On one face of this target, a histidine sits in a loop among strands, offering a polar ring and an exposed backbone beside a greasy leucine. The target is a bacterial holo-[acyl-carrier-protein] synthase, the enzyme that loads acyl carrier protein with its phosphopantetheine arm. The binder is a nanobody, which reaches its target through three loops, CDR1, CDR2 and CDR3. All structures and binding changes here are computed by a model; none is a laboratory observation.

Target sequence: MIIGIGTDIVEIERIREMIARHGDHFLNRCFTPNEIEYAQRHRDSAVRFSGRWAAKEAVVKVLGTGFVQGITFHDIEVISLHTGQPTVQLSGEALQISQQLKIAEIKLTISHAREYATATAIGVSA
Starting nanobody: QVQLVESGGGLVQAEGSLRLSCLVSGDISRYYFLGWYRQAPGKQREFVARIDSLGGTDYADSVRGRFTISKDNSKKTLYLQMGSLQPEDTAVYYCRLYTVYDYWGQGTQVTVSS

This is the structural model for those sequences.
């Protein structure tokens, strides 16, 4: 059963500008060490960070809460399979809400074009 | 609720081999990552090996070339083939499955004598 669906779209240049302006402060606030390491292996890391940003926003919409009341970007970690297929792991308040909603897994996809990254997330019950 | 039961641990001489198994109570093809971790006395739990749902593997540098992770979806079992064992490999070995959530087994002791 589908418990929730979320989508988000973000301008890659917005993320690139935030990285240029705030550097590690922005990255460490919004991304886990593993996500930073993953994105920085790529020539245009801003594209990868934008995808992860959109994914976190999409997942929060699945939970129905937004980034409020203790849910942070760090609570939602995007982890890629060796093929590049994204998956998500939850922690903290996001994990607790997911358990209350009886979500067993979250399906995630990320796409980008020249100017935008987008993600779609679907929360599924057992 | 998923249950993970490790087996195959024991006492083995240096340069010996062991095969660890992790029996899962449910369908393992649904998990994005399955892995092994270990914890020696007085040390933090550390990554050993991981296999993803599409068959990609990754290993800690300390075990690369000596250990092989695999899974059998029909038997609902994750495996760790350990070869060329050394005393430094002595630890409790834990299997881990993860998706949205983390699931850990209770652990199996591996002791490598010199």

Numbering runs sequentially along each chain. The histidine is His82 of the target. In the starting nanobody, Asp52 (CDR2) hydrogen-bonds to both its side chain and its backbone, and the backbone of Gly56 (CDR2) adds another hydrogen bond. Nearby, Phe33 (CDR1) covers the target's Ile79 and Leu81, Leu54 (CDR2) covers Leu81 and Thr83, and Tyr32 (CDR1) rests on Thr87. CDR3 runs along the strand holding Gln89 and Leu90: Tyr98 lies against Ile79 and Gln89, Asp102 hydrogen-bonds to Gln89, and Val100 pairs backbone to backbone with Leu90. Tyr101 reaches a pocket lined by Leu95, Ser98, Gln99, Ile103 and Ala104. This nanobody is the first working design.

## Trial 1: Asp52 and Tyr101

Q: A mutant carries two substitutions, Asp52 to Lys in CDR2 and Tyr101 to Phe in CDR3. How does it compare with the working design?

A: Its predicted binding is much weaker, so the working design stays. Asp52 had been hydrogen-bonding to the target's His82, while Tyr101 filled its pocket and hydrogen-bonded to Ser98 and the backbone of Ile103. The model finds no reliable placement for the mutant, so its new contacts cannot be read. A likely reason is lost polarity: phenylalanine keeps the ring but has no hydroxyl, and lysine reverses the charge at 52. The two effects cannot be separated.

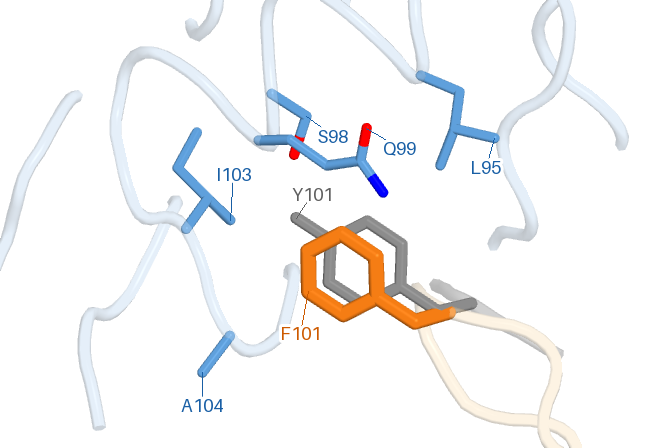
Tyr101 to Phe, with the old side chain gray, the new one orange and the target's Leu95, Ser98, Gln99, Ile103 and Ala104 blue; the mutant is laid onto the earlier pose. Throughout, dashed lines are the polar contacts of just the one model drawn; the description keeps to bonds found in a majority of the models.

## Trial 2: Tyr32 and Leu54

Q: What follows from Tyr32 to Ala in CDR1 together with Leu54 to Tyr in CDR2?

A: The pair is strongly disfavored by the calculation, and the working design is unchanged. Tyr32 had rested on the target's Thr87, and Leu54 on Leu81 and Thr83. With both replaced, the predicted pose is too uncertain to interpret. Alanine is probably too small to replace the tyrosine's contact, but the tyrosine at 54 may be equally at fault.

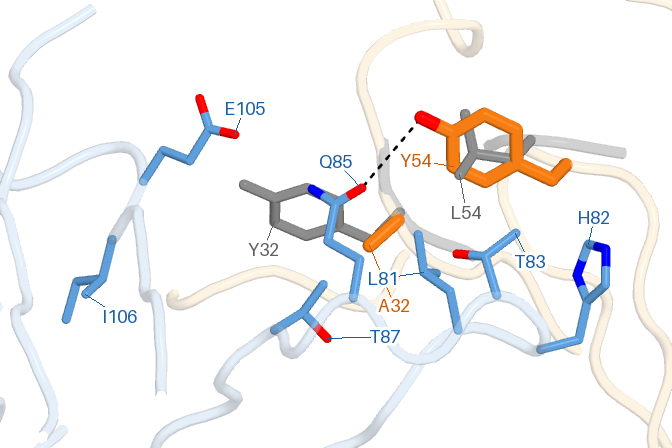
Leu54 to Tyr and Tyr32 to Ala, beside the target's Leu81, His82, Thr83, Gln85, Thr87, Glu105 and Ile106.

## Trial 3: Arg30 and Thr99

Q: Arg30 to Asn (CDR1) and Thr99 to Gly (CDR3) both alter residues at the edge of the interface. What does the model predict?

A: The mutant scores far below the working design, which is kept. The original contacts were slight: Arg30 brushed the target's Glu105, and Thr99 grazed Val88, Gln89 and Ala104. The model cannot place the mutant with confidence. Such light contacts hardly account for so large a drop; glycine's added flexibility in CDR3 is one possible cause.

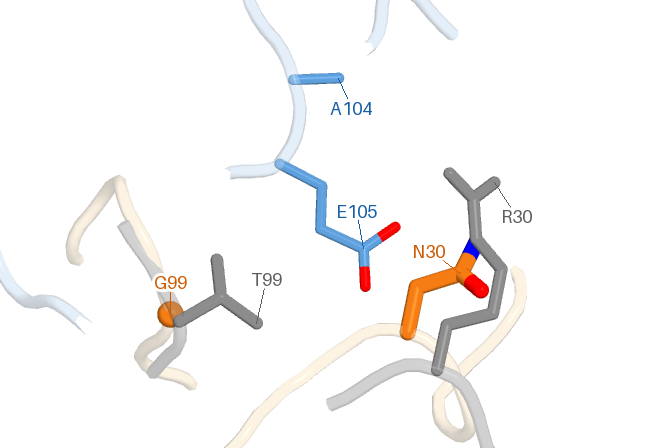
Thr99 to Gly and Arg30 to Asn, with the target's Ala104 and Glu105.

## Trial 4: Asp52 and Gly55

Q: Within CDR2, Asp52 becomes Arg and Gly55 becomes Ser. Is this mutant the stronger or the weaker binder?

A: It is expected to be a much weaker binder, and the working design stands. Asp52's hydrogen bonds to the target's His82 are no longer supported by a trustworthy pose; Gly55 had only skimmed that same histidine. As with lysine, arginine swaps a negative charge for a positive one, which plausibly suits His82 poorly. The serine's share is unknown.

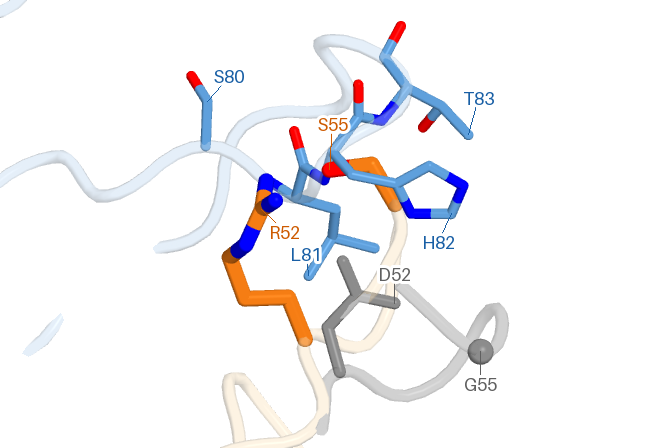
Asp52 to Arg and Gly55 to Ser, laid onto the earlier pose, near the target's Ser80, Leu81, His82 and Thr83.

## Trial 5: Tyr32 and Ser53

Q: Tyr32 to Trp enlarges an aromatic residue in CDR1, and Ser53 to Thr adds a methyl group in CDR2. Where does this lead?

A: Predicted binding is weaker, though not drastically, and the working design is retained. This time the pose is readable. Trp32 keeps Thr87 of the target and adds Leu81 and Glu105, while Thr53 settles against Leu81, which Ser53 had only grazed. Elsewhere, Tyr98 loses its contact with Ile79. The contacts gained outnumber the one lost, so they do not explain the result.

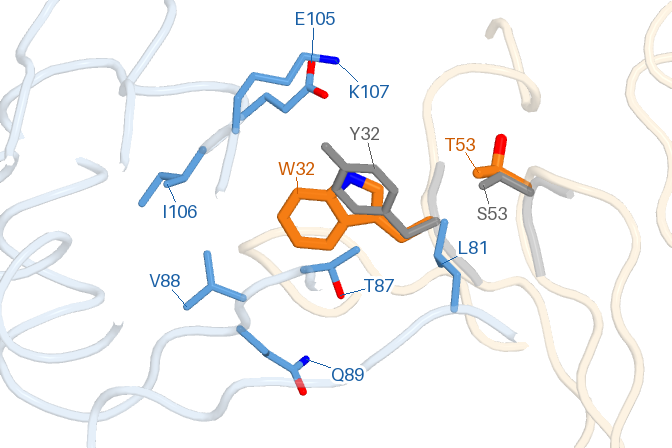
Tyr32 to Trp and Ser53 to Thr, with the target's Leu81, Thr87, Val88, Gln89, Glu105, Ile106 and Lys107.

## Trial 6: Asp52 and Thr99

Q: Asp52 to Ser shortens a CDR2 side chain and removes its charge; Thr99 to Ala trims CDR3. What is the outcome?

A: This mutant is predicted to bind far less strongly, leaving the working design in place. Asp52 had held the target's His82, and Thr99 had made only glancing contact with Val88, Gln89 and Ala104. No dependable pose emerges. Serine can still hydrogen-bond, but it is shorter and uncharged, which may be why it is a poor stand-in for aspartate, if position 52 is responsible.

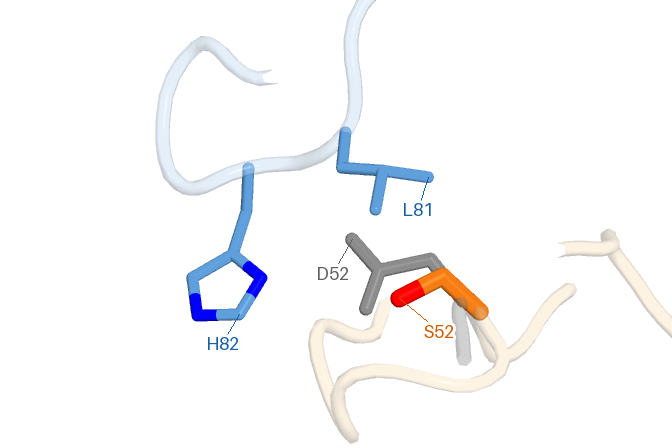
Asp52 to Ser, laid onto the earlier pose, facing the target's Leu81 and His82.

## Trial 7: Tyr98 and Asp102

Q: Two CDR3 residues change: Tyr98 to Phe and Asp102 to Ser. Does the mutant score above or below the working design?

A: It scores above, and becomes the new working design. Phe98 still lies against the target's Ile79 and Gln89, and Ser102 still hydrogen-bonds to Gln89 as Asp102 did. Arg96, also in CDR3, gains a hydrogen bond to Gln89. Tyr98's hydroxyl had no listed hydrogen bond, so losing it probably costs little. Which substitution brings the benefit is not resolved.

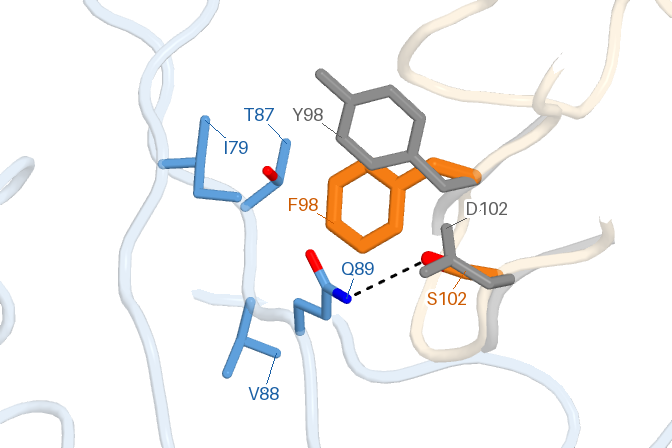
Tyr98 to Phe and Asp102 to Ser, around the target's Ile79, Thr87, Val88 and Gln89.

## Trial 8: Thr99 and Val100

Q: Starting from the design with Phe98 and Ser102, Thr99 becomes Ser and Val100 becomes Thr. How does this pair fare?

A: The pair is favored by the calculation and is carried forward. Residue 100 keeps its backbone pairing with the target's Leu90 and its contact with that side chain. It gives up packing against Ile106, but its new side chain hydrogen-bonds to the Ile106 backbone. Ser99 still only grazes Val88 and Gln89. Tyr32 gains Leu81, while Phe98 loses Gln89 and Ser102 loses its hydrogen bond there. Threonine's hydroxyl, absent in valine, may help, though Ser99 arrives with it.

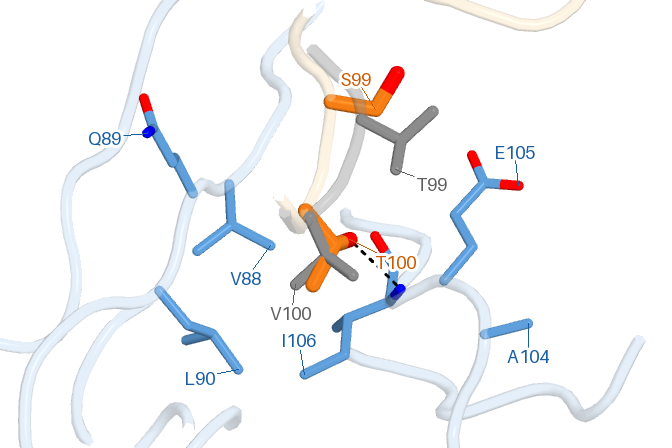
Val100 to Thr and Thr99 to Ser, along the target's Val88, Gln89, Leu90, Ala104, Glu105 and Ile106.

## Trial 9: Gly56 and Arg96

Q: Gly56 to Asn puts a side chain into CDR2, and Arg96 to Val takes a charged one out of CDR3. What is the result?

A: The mutant is expected to be a much weaker binder, so the working design remains. Gly56 had given a backbone hydrogen bond to the target's His82, and Arg96 a side-chain hydrogen bond to Gln89. Neither can be confirmed, because the mutant has no settled pose. Valine cannot hydrogen-bond through its side chain, a plausible part of the loss; asparagine's bulk at 56 may be another.

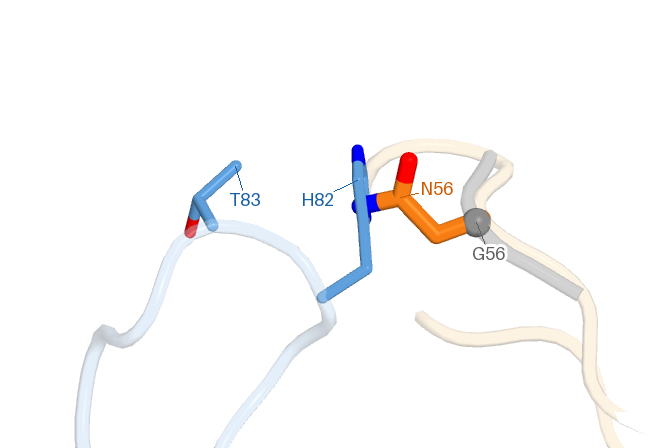
Gly56 to Asn, laid onto the earlier pose, beside the target's His82 and Thr83.

## Trial 10: Thr100 and Tyr101

Q: Next come neighboring CDR3 substitutions, Thr100 to Ser and Tyr101 to Pro. What happens to predicted binding?

A: It falls sharply, and the working design is kept. Thr100 had paired with the target's Leu90 and hydrogen-bonded to the Ile106 backbone; Tyr101 had filled the pocket around Leu95, Ser98, Gln99, Ile103 and Ala104. The model gives no firm position for their replacements. Proline has neither an aromatic ring nor a hydroxyl, so it probably cannot do tyrosine's work. Serine's effect stays hidden behind it.

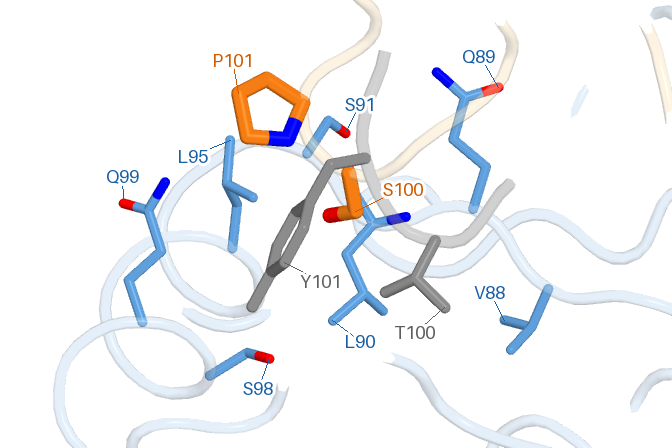
Thr100 to Ser and Tyr101 to Pro, laid onto the earlier pose, with the target's Val88, Gln89, Leu90, Ser91, Leu95, Ser98 and Gln99.

## Trial 11: Phe33 and Leu54

Q: Phe33 to Gly in CDR1 and Leu54 to Ser in CDR2 both shrink hydrophobic side chains. How does the mutant rank?

A: It ranks far below the working design, which stays. Phe33 had covered the target's Ile79 and Leu81; Gly33 holds no lasting contact. Ser54 merely skims His82 and Thr83, where Leu54 had packed on Leu81 and Thr83. Tyr32 also loses Leu81 and its hydrogen bond to Glu105, and Gly56 loses His82. Arg30 forms a salt bridge with Glu105, and Tyr32 a hydrogen bond to the Val88 backbone, yet these do not compensate. The likely cause is the lost hydrophobic cover.

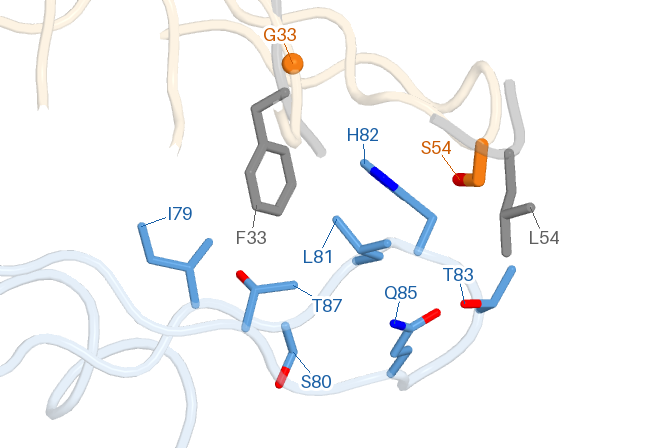
Leu54 to Ser and Phe33 to Gly, over the target's Ile79, Ser80, Leu81, His82, Thr83, Gln85 and Thr87.

## Trial 12: Leu54 and Tyr101

Q: Leu54 to Ser returns, now paired with Tyr101 to Lys in CDR3. Stronger or weaker?

A: Much weaker, by prediction, and the working design holds. Leu54's contacts with the target's Leu81 and Thr83, and Tyr101's pocket contacts and hydrogen bonds to Ser98 and the Ile103 backbone, all lose a credible pose. Lysine brings a charge but no aromatic ring to a pocket that is partly greasy, a probable mismatch. Ser54 may contribute as well.

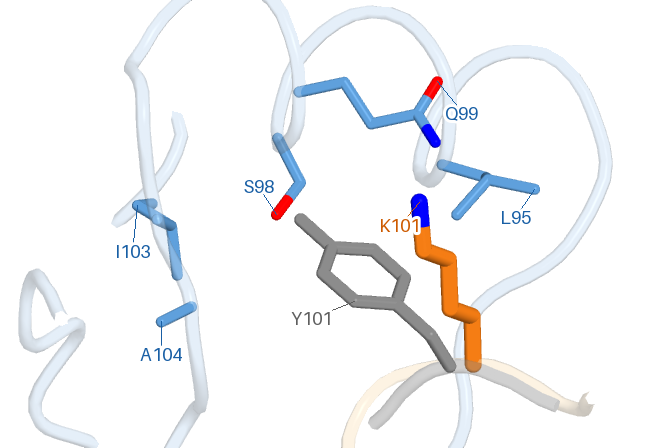
Tyr101 to Lys, laid onto the earlier pose, in the pocket of the target's Leu95, Ser98, Gln99, Ile103 and Ala104.

## Trial 13: Tyr32 and Leu54

Q: Tyr32 to Arg places a positive charge in CDR1, and Leu54 to Phe gives CDR2 an aromatic ring. What does the calculation say?

A: It disfavors the mutant, by a moderate margin, and the working design is unchanged. Arg32 keeps the target's Thr87 and forms a salt bridge with Glu105, replacing Tyr32's hydrogen bond, but it loses Leu81 and sits close to the like-charged Lys107. Phe54 still covers Leu81 and Thr83. Repulsion from Lys107 may offset the salt bridge, though Phe54 cannot be cleared of blame.

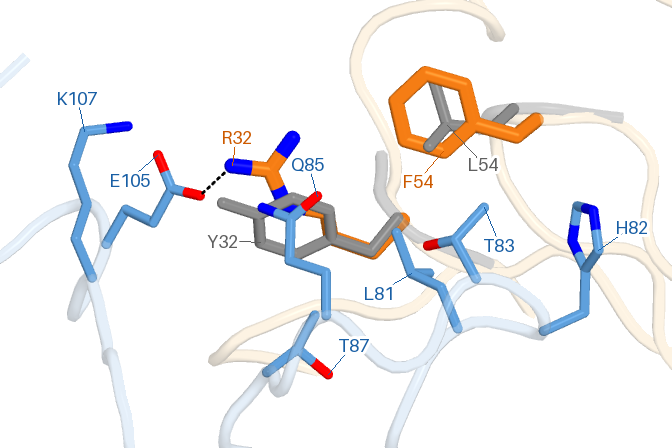
Tyr32 to Arg and Leu54 to Phe, with the target's Leu81, His82, Thr83, Gln85, Thr87, Glu105 and Lys107.

## Trial 14: Arg96 and Thr100

Q: In CDR3, Arg96 to Lys preserves the charge, while Thr100 to Gly removes a side chain. What is predicted?

A: The two together are predicted to diminish binding greatly, so the working design stays. Arg96 had hydrogen-bonded to the target's Gln89, and Thr100 had touched Leu90 and hydrogen-bonded to the Ile106 backbone. The mutant's pose is too poorly defined to show what survives. Glycine has no side chain to make Thr100's contacts, which probably matters; whether lysine could replace arginine remains open.

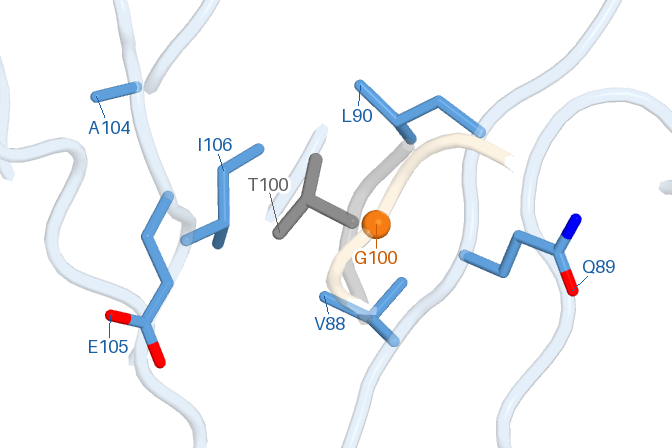
Thr100 to Gly, laid onto the earlier pose, near the target's Val88, Gln89, Leu90, Ala104, Glu105 and Ile106.

## Trial 15: Phe98 and Ser99

Q: Phe98 to Leu exchanges one hydrophobic side chain for another, and Ser99 to Gly alters its CDR3 neighbor. How does the mutant do?

A: It scores far below the working design, which is retained. Phe98 had packed against the target's Ile79; Leu98 only brushes Gln89. Gly99 grazes Val88 and Gln89 just as Ser99 did. Tyr32 loses Leu81, and Arg96 loses its hydrogen bond to Gln89. Leucine offers neither an aromatic ring nor a polar group, a possible reason, but the flexible glycine may share the fault.

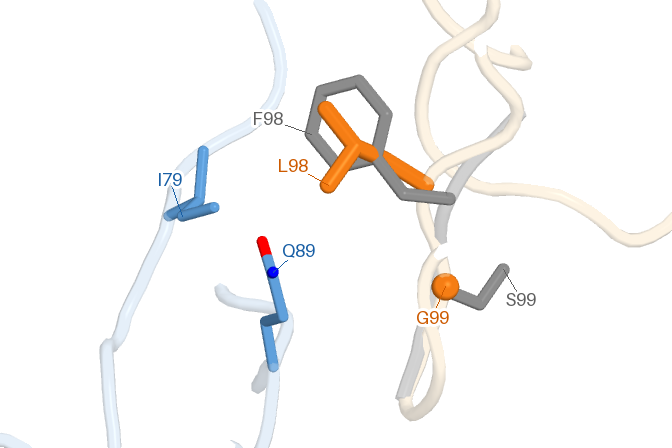
Phe98 to Leu and Ser99 to Gly, beside the target's Ile79 and Gln89.

## Trial 16: Gly55 and Phe98

Q: Position 98 changes again, Phe98 to Ser, alongside Gly55 to Asn in CDR2. Which way does the prediction go?

A: Upward: predicted binding is stronger, and this mutant becomes the working design. Ser98 gives up the target's Ile79 but hydrogen-bonds to Gln89. Asn55, like Gly55, barely reaches His82. A small polar side chain plausibly suits the polar Gln89, though Asn55 may also contribute.

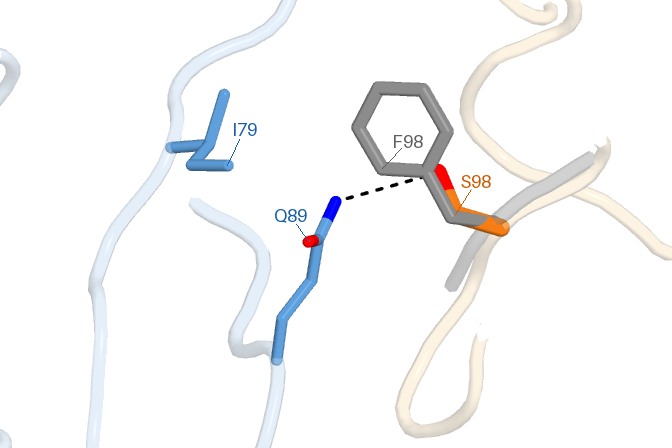
Phe98 to Ser, with the target's Ile79 and Gln89.

## Trial 17: Ser98 and Thr100

Q: Ser98 to Asn keeps a polar side chain in CDR3, and Thr100 to Ile makes its neighbor hydrophobic. Does the mutant overtake the working design?

A: No, it is expected to be a weaker binder, and the working design is kept. Asn98 retains the hydrogen bond to the target's Gln89. Ile100 keeps the backbone pairing with Leu90, adds a backbone hydrogen bond to Gln89, and touches Ile103 and Ala104 as well as Leu90, Glu105 and Ile106. However, the side-chain hydrogen bond to the Ile106 backbone is gone, as isoleucine cannot make one. Tyr32 swaps its packing on Glu105 for a hydrogen bond to the Ile106 backbone, Arg96 loses Gln89, and Tyr101 loses its packing on Ser98. The lost polar contacts may outweigh the added hydrophobic ones.

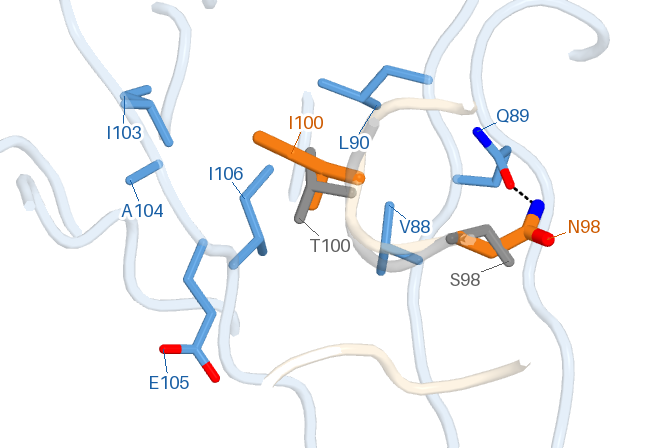
Thr100 to Ile and Ser98 to Asn, with the target's Val88, Gln89, Leu90, Ile103, Ala104, Glu105 and Ile106.

## The best design and what the target wants

The best design overall is the mutant from Trial 16, with Asn55, Ser98, Ser99, Thr100 and Ser102. Its predicted binding is much stronger than that of the starting nanobody.

Final nanobody: QVQLVESGGGLVQAEGSLRLSCLVSGDISRYYFLGWYRQAPGKQREFVARIDSLNGTDYADSVRGRFTISKDNSKKTLYLQMGSLQPEDTAVYYCRLSSTYSYWGQGTQVTVSS

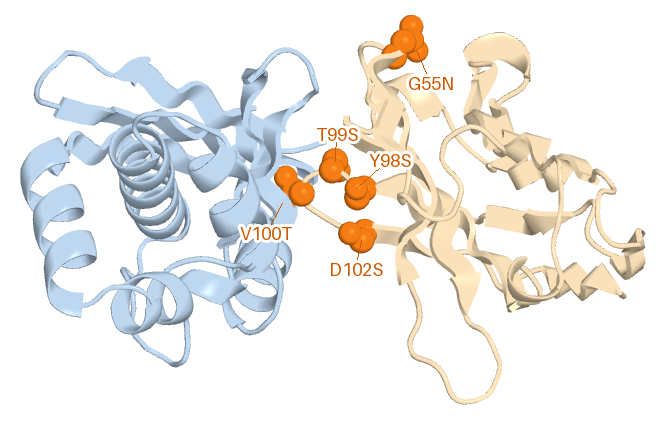
The whole final complex, with the target pale blue, the binder pale orange and the side chains that differ from the start shown as orange spheres.

Q: What does this target want from a binder?

A: Every mutant here carries two substitutions, so these lessons describe what the predictions favor, not proven single effects.

At the target's His82, they favor an aspartate at binder position 52; lysine, arginine and serine all coincide with large losses. Glycine at 56 is best left alone, given the one poor result with asparagine. Over Ile79, Leu81 and Thr83, they favor hydrophobic cover from Phe33 and Leu54. Serine at 54 fares badly twice, and even phenylalanine, which keeps the same contacts, appears in a weaker mutant.

The pocket between Leu95 and Ala104 favors a tyrosine at 101, with both ring and hydroxyl; phenylalanine, proline and lysine all accompany steep drops. Tyrosine also looks best at 32, near Thr87 and Glu105, where alanine, tryptophan and arginine each appear in weaker mutants.

Along the strand, position 100 favors threonine, which combines backbone pairing with a side-chain hydrogen bond; glycine, serine and isoleucine all appear in losing pairs. Near Gln89, the predictions favor arginine at 96 and a small polar serine at 98. A hydrogen bond at 98 is not enough by itself, since asparagine makes one in a weaker mutant. Glycine at 99 is worth avoiding, as both mutants that carry it fall far behind.